# Reading a nanobody interface, one mutant at a time

The target is a DUF3850 domain-containing protein from Hyphomicrobiales: MERLTSANSQKSSAHSRGEEPRQPLVHRVKSWPHLFEATLSGAKTHDMRRATDRDYQVGDILCLEEFEPGSGAYTGRELKLRITYVTSAEFPCALSGEGLSEGYCILSIKPVASDN

The starting binder is a nanobody (VHH): QVQLQESGGGLVQAGGSLRLSCAASGQTGSIDLMGWFRQAPGKEREFVALIDFETGLTYYADSVQGRFTISRDNAETTVYLQMNSLKPEDTAVYYCAANDEDRRTPFRQASYWGQGTQVTVSS

Computed backbone of the complex, before any changes:
Amino acid sequence: MERLTSANSQKSSAHSRGEEPRQPLVHRVKSWPHLFEATLSGAKTHDMRRATDRDYQVGDILCLEEFEPGSGAYTGRELKLRITYVTSAEFPCALSGEGLSEGYCILSIKPVASDN
Amino acid sequence: QVQLQESGGGLVQAGGSLRLSCAASGQTGSIDLMGWFRQAPGKEREFVALIDFETGLTYYADSVQGRFTISRDNAETTVYLQMNSLKPEDTAVYYCAANDEDRRTPFRQASYWGQGTQVTVSS
């Protein structure tokens, strides 16, 4: 519904519902060592997750916490990545409707490396 | 606030198979890891297998690799341990364990534990 009525809404064009974008979230998830290393090296620039239990949005931070299954423990390494794109049932790409089961998403990610 | 209930234990001859189940109930939405430990009389509890709910990846102790398979239902918090080619050394009480994603403790100090189910492998 496109609804703009009050003067304070002109620039915000947010009379729609949801006019206030939510604050970016930090999502902490396990990453097994070989996948953690692939992401750290830049070889792996995506991450596939369930979309049913988390609200991943562009601009959120994905924090990979390295988990060593042999010891059953986190190693203490972590890697923070900004989500730059989300492929899902709501925002499909080519063939994702055939190859990506409902309830899953693919997160395009890049390092939070421009930190001064 | 999470209850784990194992089933499927019993007596079996060496070379046989058993399938254990562990159903989680209660506030299960934050469980991110489930798996199995076992403890033989007079021995320390040892890790058997785990499945990571976030990645779907599985990991096994060397002593069961190739003989045991852990799996889960896609839509539920129930895990299974298929145990094939059983040996007398597999005789133990098998415990289901589950971790909450809010906890950072090692899996052997899991958030929730079942009561255990006896597996006895006769020669």
């Amino acid at each position: 519904m496109e609804r703009l009525t009050s003067a304070n809404s002109q620039k915000s064009s947010a009379h729609s519902r949801g006019e206030e974008p939510r604050q970016p979230l930090v999502h902490r998830v396990k990453s097994w060592p070989h996948l953690f290393e692939a992401t750290l090296s830049g070889a792996k620039t995506h991450d596939m997750r369930r979309a049913t239990d988390r609200d991943y949005q562009v601009g959120d931070i994905l924090c990979l916490e390295e988990f060593e299954p042999g010891s059953g423990a986190y190693t203490g390494r972590e890697l923070k990545l900004r989500i730059t794109y989300v492929t899902s049932a709501e925002f499909p790409c080519a063939l994702s409707g055939e190859g990506l089961s409902e309830g899953y998403c693919i997160l395009s990610i890049k390092p939070v490396a421009s930190d001064n | 606030q999470v209850q784990l209930q194992e089933s499927g234990g019993g007596l079996v001859q060496a070379g046989g198979s058993l399938r254990l189940s562990c159903a989680a109930s209660g506030q299960t939405g934050s469980i991110d890891l489930m798996g199995w430990f076992r403890q033989a009389p007079g021995k320390e509890r040892e890790f058997v297998a785990l499945i990571d709910f976030e990645t779907g990846l599985t990991y096994y102790a060397d002593s069961v690799q190739g003989r045991f398979t852990i799996s889960r239902d896609n839509a539920e918090t129930t895990v299974y341990l298929q145990m094939n080619s059983l040996k007398p050394e597999d005789t133990a009480v098998y415990y289901c364990a589950a971790n909450d994603e809010d906890r950072r403790t090692p899996f052997r100090q899991a958030s929730y534990w079942g009561q255990g189910t006896q597996v006895t492998v006769s020669s």

Numbering runs sequentially along each chain, with no antibody scheme, and residues belong to the binder unless marked as the target's. Every structure and binding effect here is computed rather than measured.

The site combines an exposed tryptophan, target W32, with basic target residues K30, R49, R50 and R54, and a hairpin running from target E65 to Y74. In the starting model, CDR2 meets the tryptophan and the basic patch, CDR3 lies along the hairpin, and CDR1 touches target K30 and F67. Each mutant is built on and compared with the best design so far, the incumbent.

## The CDR1 charge pair

D32Q neutralizes an aspartate that forms a salt bridge with target K30. The mutant is expected to be a weaker binder. Glutamine still hydrogen-bonds to the lysine, and D52 and E54 take up the charge pairing, but R104 loses target E65 and Y74. The neighboring acids seem to be imperfect substitutes.

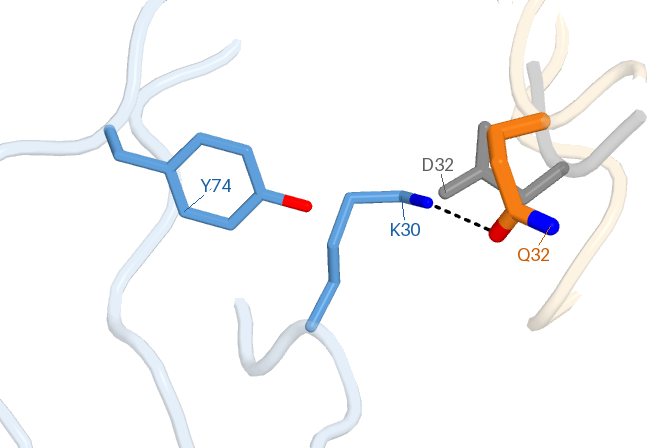
D32Q near target K30 and Y74, with the old side chain gray, the new one orange and target residues blue. Each close-up shows one of several predicted models, with close polar atoms joined by dashes; the discussion ignores those that don't recur across predictions.

## CDR2 and its surroundings

D52T and L57P alter two residues that rest against target W32, with D52 also hydrogen-bonding to it. Predicted affinity falls sharply. No reliable bound structure emerges, though losing the carboxylate or forcing proline into the backbone could each disturb the tryptophan's cradle.

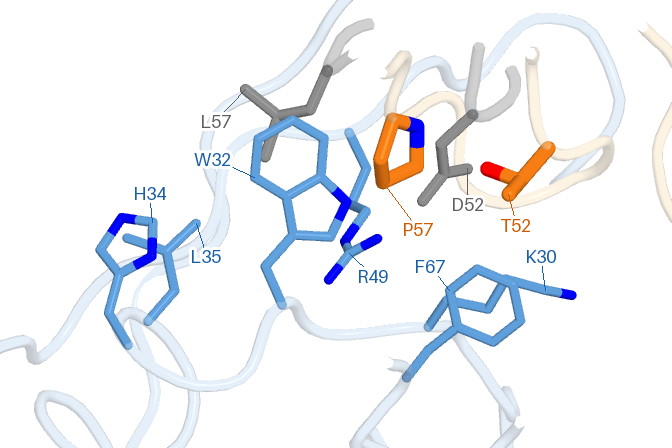
D52T and L57P with target K30, W32, R49 and F67.

L57V shortens that same leucine, while R104W replaces an arginine that pairs with target E65 and lies against target Y74. The result is a large predicted loss. The model cannot place this mutant with confidence, and since separate patches change together, neither mutation can be singled out.

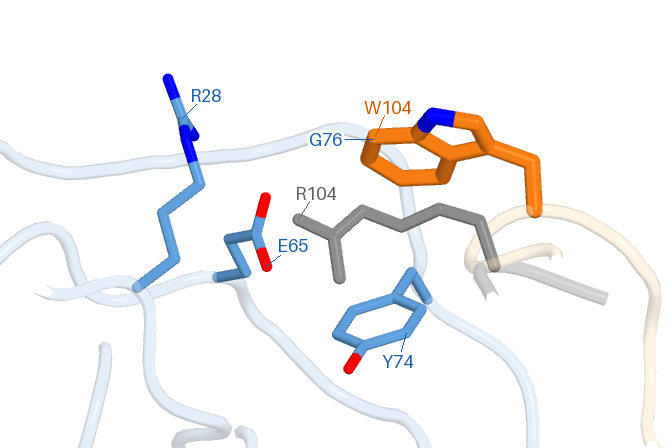
R104W with target R28, E65 and Y74.

L57T comes with Y59W, which enlarges a tyrosine touching target W32, P69 and G70. By the model, this mutant is much less likely to bind. Its docking is uncertain, but a shorter, more polar residue beside a bulkier ring may fit the tryptophan poorly.

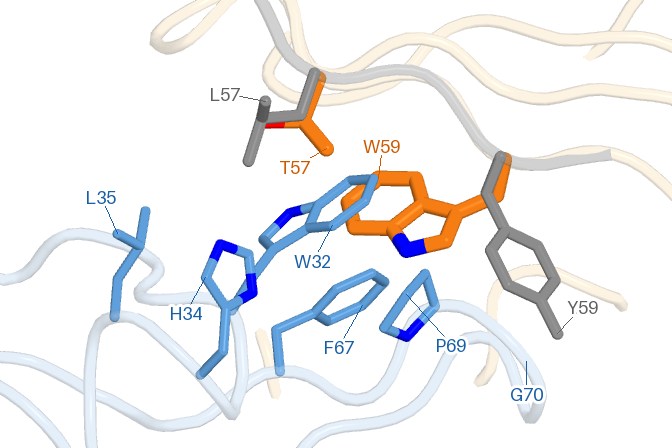
Y59W and L57T, laid onto the incumbent's pose, near target W32, P69 and G70.

The next mutant combines E54D, R103N and F107N. E54 bridges to target R49 and R54, touches target V29 and hydrogen-bonds to the target K30 backbone. R103 has no lasting contact, while F107 leans on target G72 and shares a backbone hydrogen bond with it. The set is predicted to be strongly deleterious, and yields no trustworthy complex to explain why.

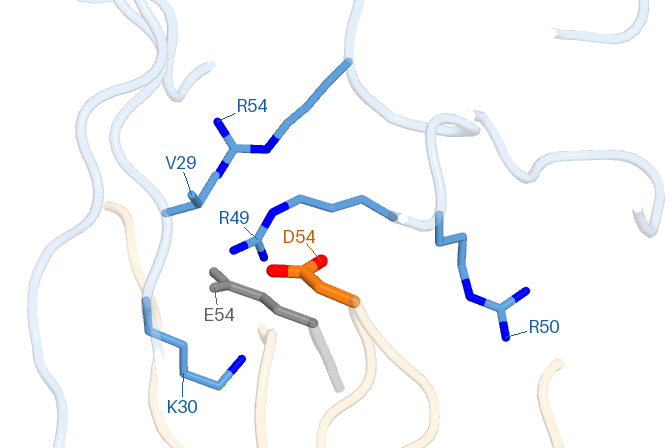
E54D among target V29, K30, R49, R50 and R54.

E54D alone shortens the acid in the basic patch by one methylene. Predicted affinity rises, and this mutant becomes the incumbent. Aspartate forms salt bridges with target K30 and R54, keeps the hydrogen bond to the target K30 backbone, and makes a backbone hydrogen bond to target R49. The shorter acid probably fits more snugly. The previous loss therefore points to R103N, F107N or the combination.

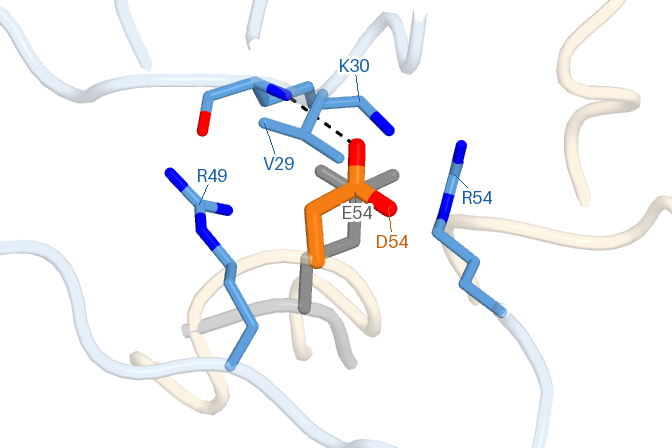
E54D with target V29, K30, R49 and R54.

T55A and T58W change threonines that only graze the target around its W32, and E101Q neutralizes the salt-bridge partner of target R54. Together they give a predicted loss. A55 settles against target W32, W58 remains peripheral, and Q101 keeps a hydrogen bond to target R54. The missing charge is a plausible cause, though it is not tested alone.

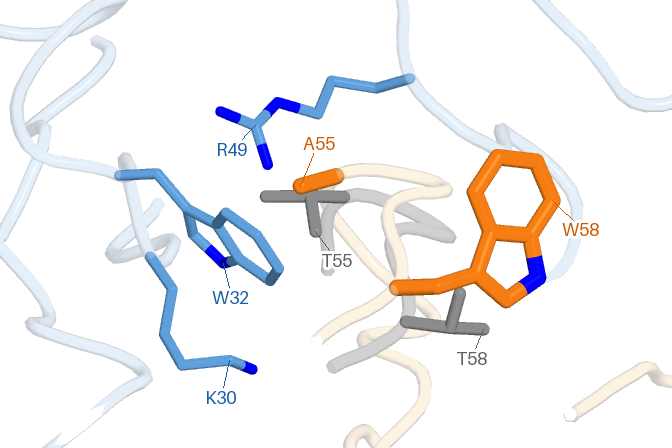
T55A and T58W near target K30, W32 and R49.

## The shelf formed by target W32 and P69

Y59I puts a branched aliphatic side chain where the tyrosine spans target W32, P69 and G70. The mutant is expected to be a far weaker binder. No dependable structure results, but this single change suggests that hydrophobicity alone cannot replace a flat ring here.

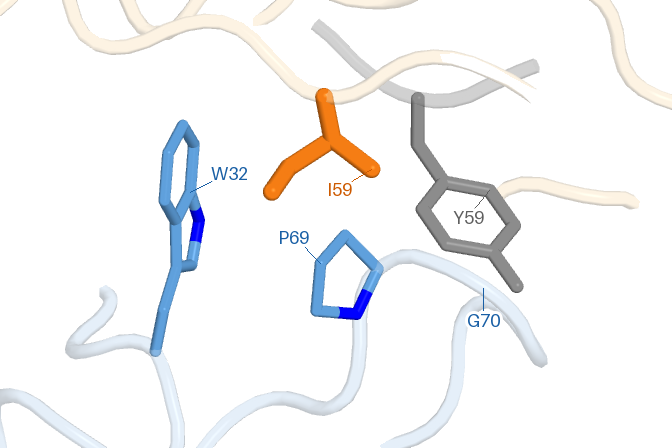
Y59I beside target W32, P69 and G70.

Y59H offers the same surface a smaller, polar ring. It is predicted to be neutral, so the incumbent keeps its tyrosine. Histidine preserves contact with target W32, P69 and G70, which supports the idea that ring shape matters.

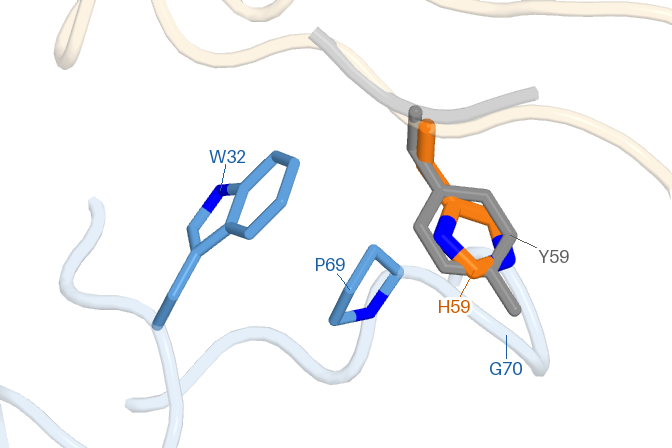
Y59H beside target W32, P69 and G70.

L50Y enlarges a leucine resting on target W32, and R104W again replaces the partner of target E65 and Y74. Predicted affinity drops steeply. The binder shifts: Y50 reaches target F67 and P69 instead, D52 loses the tryptophan, and W104 makes no stable contact, leaving R103 to cover its former partners. Crowding at position 50 may contribute, as may the missing arginine.

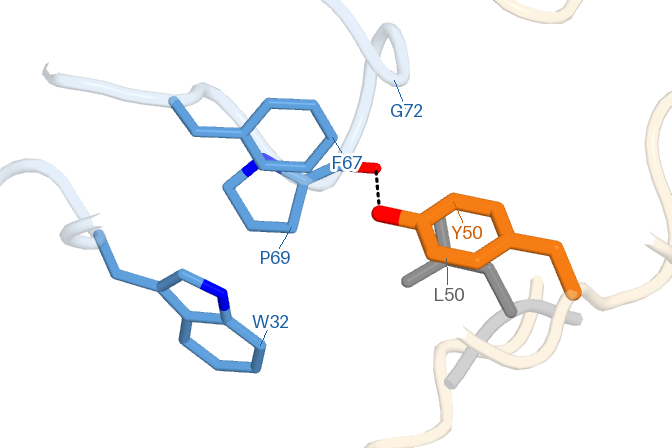
L50Y with target W32, F67, P69 and G72.

## The backbone beside target R50

G29R adds a side chain where glycine has no regular contact, and F53L trims a ring that only brushes target R50 in the incumbent. The pair is predicted to be beneficial, and both join the incumbent. R29 just reaches target D53, while L53 and D54 make backbone hydrogen bonds to target R50 and T55 meets target R49. CDR2 seems better seated against this strand, although neither mutation can claim the credit alone.

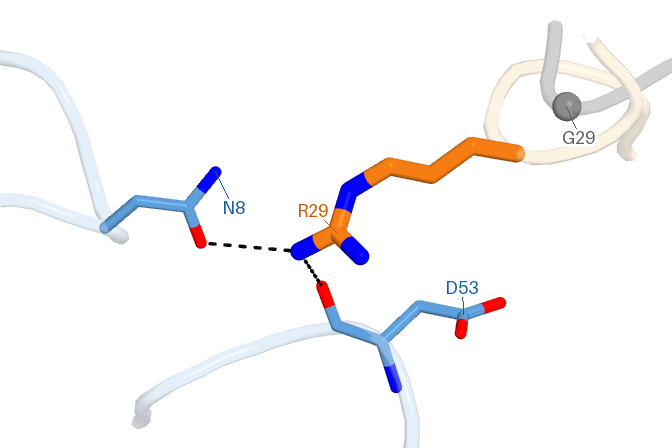
G29R near target N8 and D53.

R29G and D54E restore two starting residues, giving up a light touch on target D53 and changing the residue backbone-bonded to target R50. T55I accompanies them, replacing the threonine against target R49. A large predicted loss follows. E54 loses the backbone bond, and both it and I55 only skim the target, consistent with the earlier preference for aspartate.

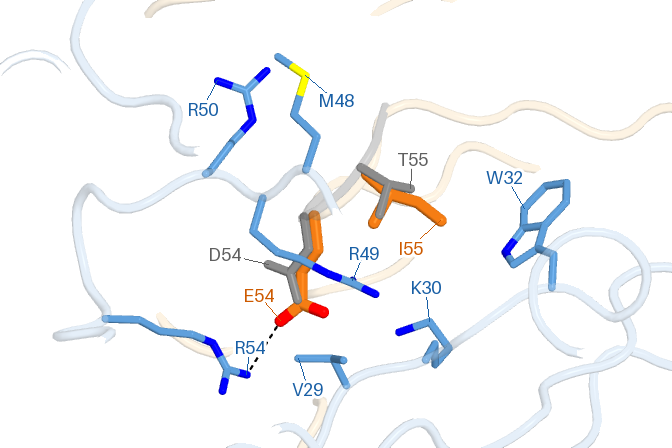
D54E and T55I near target K30, W32, R49, R50 and R54.

L50F and Y59W enlarge two residues touching target W32, while T55P puts proline at the contact with target R49. This mutant is far less likely to bind, by the model. Both rings find target W32 and P69, but P55 makes only glancing contact and the backbone-to-backbone bond between D54 and target R50 disappears. Extra ring surface apparently does not make up for a disturbed loop.

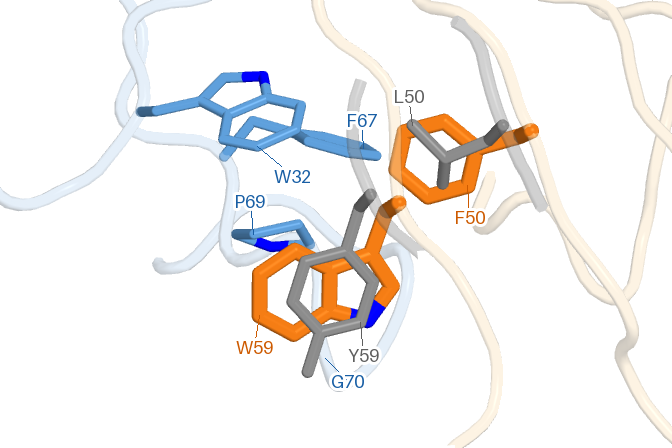
Y59W and L50F with target W32, F67, P69 and G70.

L33I reshapes the contact with target F67, T55I changes the one with target R49, and S111N alters a residue with no persistent contact. Predicted affinity falls. I33 also reaches target K30, I55 trades target R49 for W32, and N111 stays clear. D54 again loses its backbone bond to target R50, a possible reason for the decline.

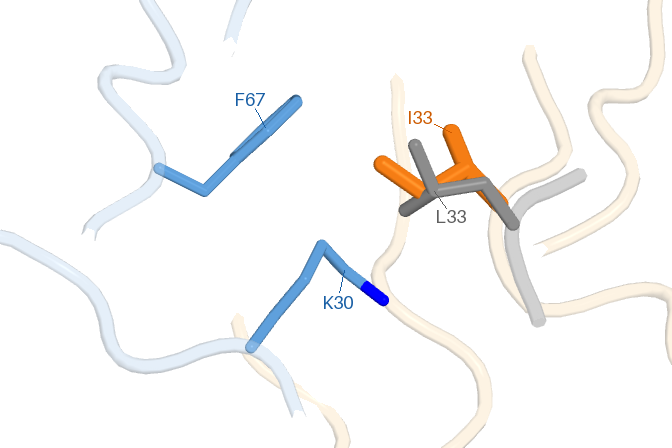
L33I with target K30 and F67.

## CDR3, the hairpin and the rim

R104V, by itself, removes the arginine that engages target E65 and Y74. It is predicted to be deleterious. Valine hardly reaches the tyrosine, and although R103 takes over the salt bridge, it also comes close to the like charge of target R28. Arginine probably suits position 104 because it supplies both reach and charge.

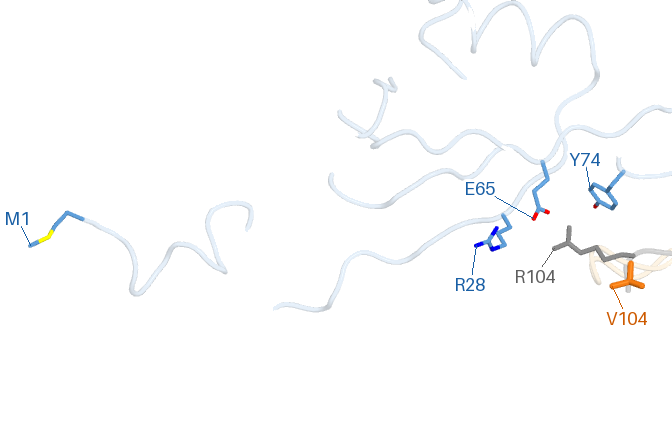
R104V with target R28, E65 and Y74.

L53M changes a residue backbone-bonded to target R50, Y59F removes the hydroxyl from the ring on target W32, P69 and G70, and F107Y adds one to the residue bonded to target G72. The model expects a much weaker binder. Both rings keep their partners, but the binder shifts, positions 53 and 54 lose their bonds to target R50, and T55 leaves target R49. That loosening may explain the result, whichever mutation triggers it.

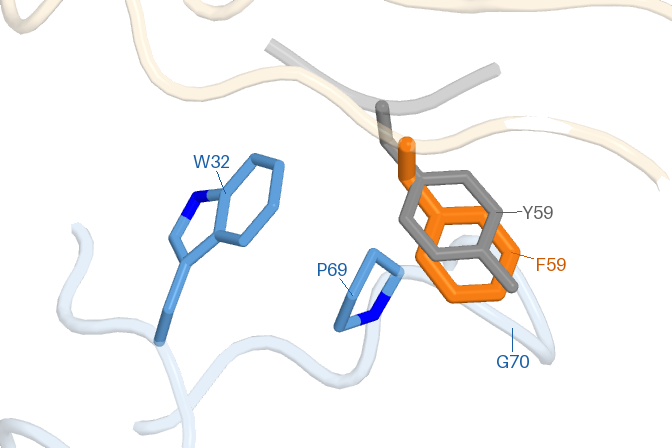
Y59F beside target W32, P69 and G70.

S30G and R103N change residues with no steady partners, and T55I again replaces the threonine against target R49. This is a predicted gain, and the incumbent adopts all three. I55 now touches both target W32 and R49, G30 stays free, and N103 lightly contacts target Y74. Isoleucine may help fill the space between the tryptophan and arginine, but its presence in two losing mutants suggests that any benefit depends on context.

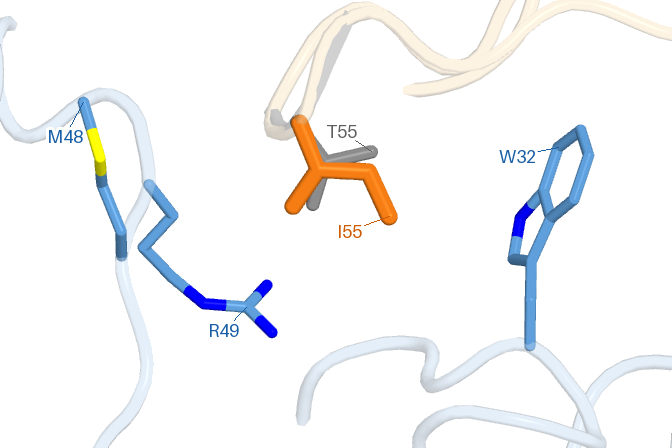
T55I with target W32, M48 and R49.

N99D, D102N and T105D rearrange charges in CDR3, where only T105 of the three even grazes the target, at its G72. Predicted affinity is essentially unchanged, and the incumbent stands. None of the new residues holds a contact. Gains elsewhere, including a salt bridge from D54 to target R50, may be offset by losses such as P106 leaving target A73.

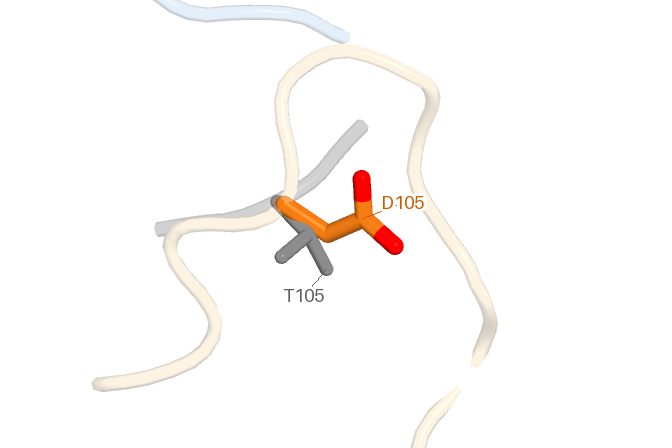
T105D, with no target residue close enough to be drawn.

T58L and N103F put larger hydrophobic groups at positions that skim target W32 and Y74, respectively. The pair is predicted to be strongly deleterious. L58 stays marginal, F103 finds no lasting partner, and R72 no longer rests against target R50. These small contact changes do not explain so large a loss.

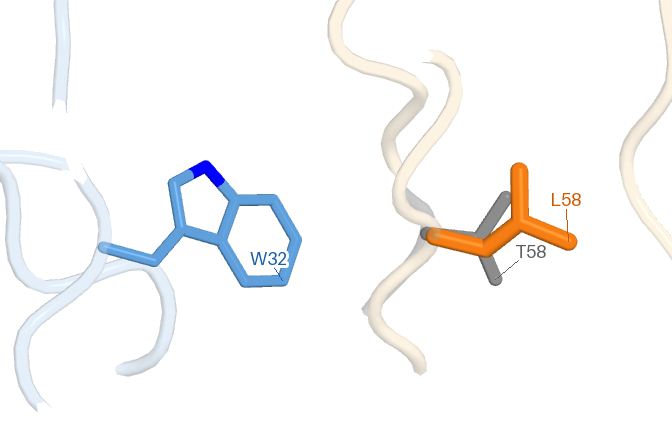
T58L near target W32.

## The whole interface

The best design carries G29R, S30G, F53L, E54D, T55I and R103N. Its interface is modelled with confidence, and it is expected to be a much stronger binder than the starting nanobody.

Its sequence is: QVQLQESGGGLVQAGGSLRLSCAASGQTRGIDLMGWFRQAPGKEREFVALIDLDIGLTYYADSVQGRFTISRDNAETTVYLQMNSLKPEDTAVYYCAANDEDNRTPFRQASYWGQGTQVTVSS

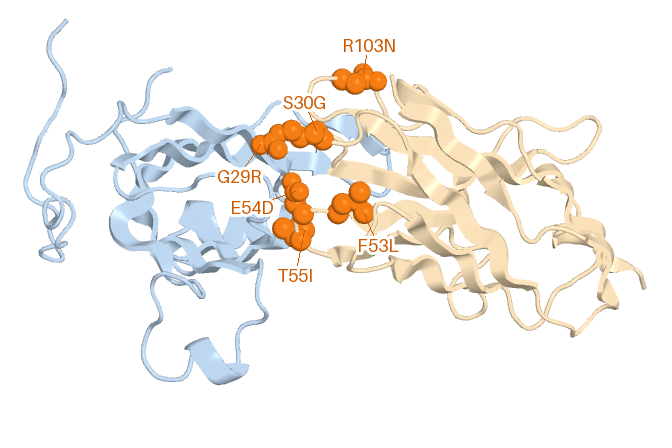
The final complex, with the target pale blue, the binder pale orange and the side chains that differ from the start as orange spheres.

The predictions favor a close-fitting cradle for target W32: leucines at 50 and 57, a hydrogen-bonding aspartate at 52, isoleucine at 55 in the right context, and tyrosine or histidine at 59. They favor acids facing the basic patch, with D32 at target K30, E101 at target R54, and the shorter aspartate at 54, where CDR2 bonds to the target R50 backbone. Along the hairpin, they favor arginine at 104 for target E65 and Y74, while L33, P106 and F107 provide nonpolar contacts that are never tested singly.

The clearest predicted penalties come from neutralizing D32, replacing the ring at 59 with isoleucine, and shortening R104 to valine. Combinations that put proline in CDR2, enlarge positions 50 or 58, or replace L57 also fare poorly, though individual blame is uncertain. Above all, the models argue against adding bulk at the expense of CDR2's close fit beside target R50.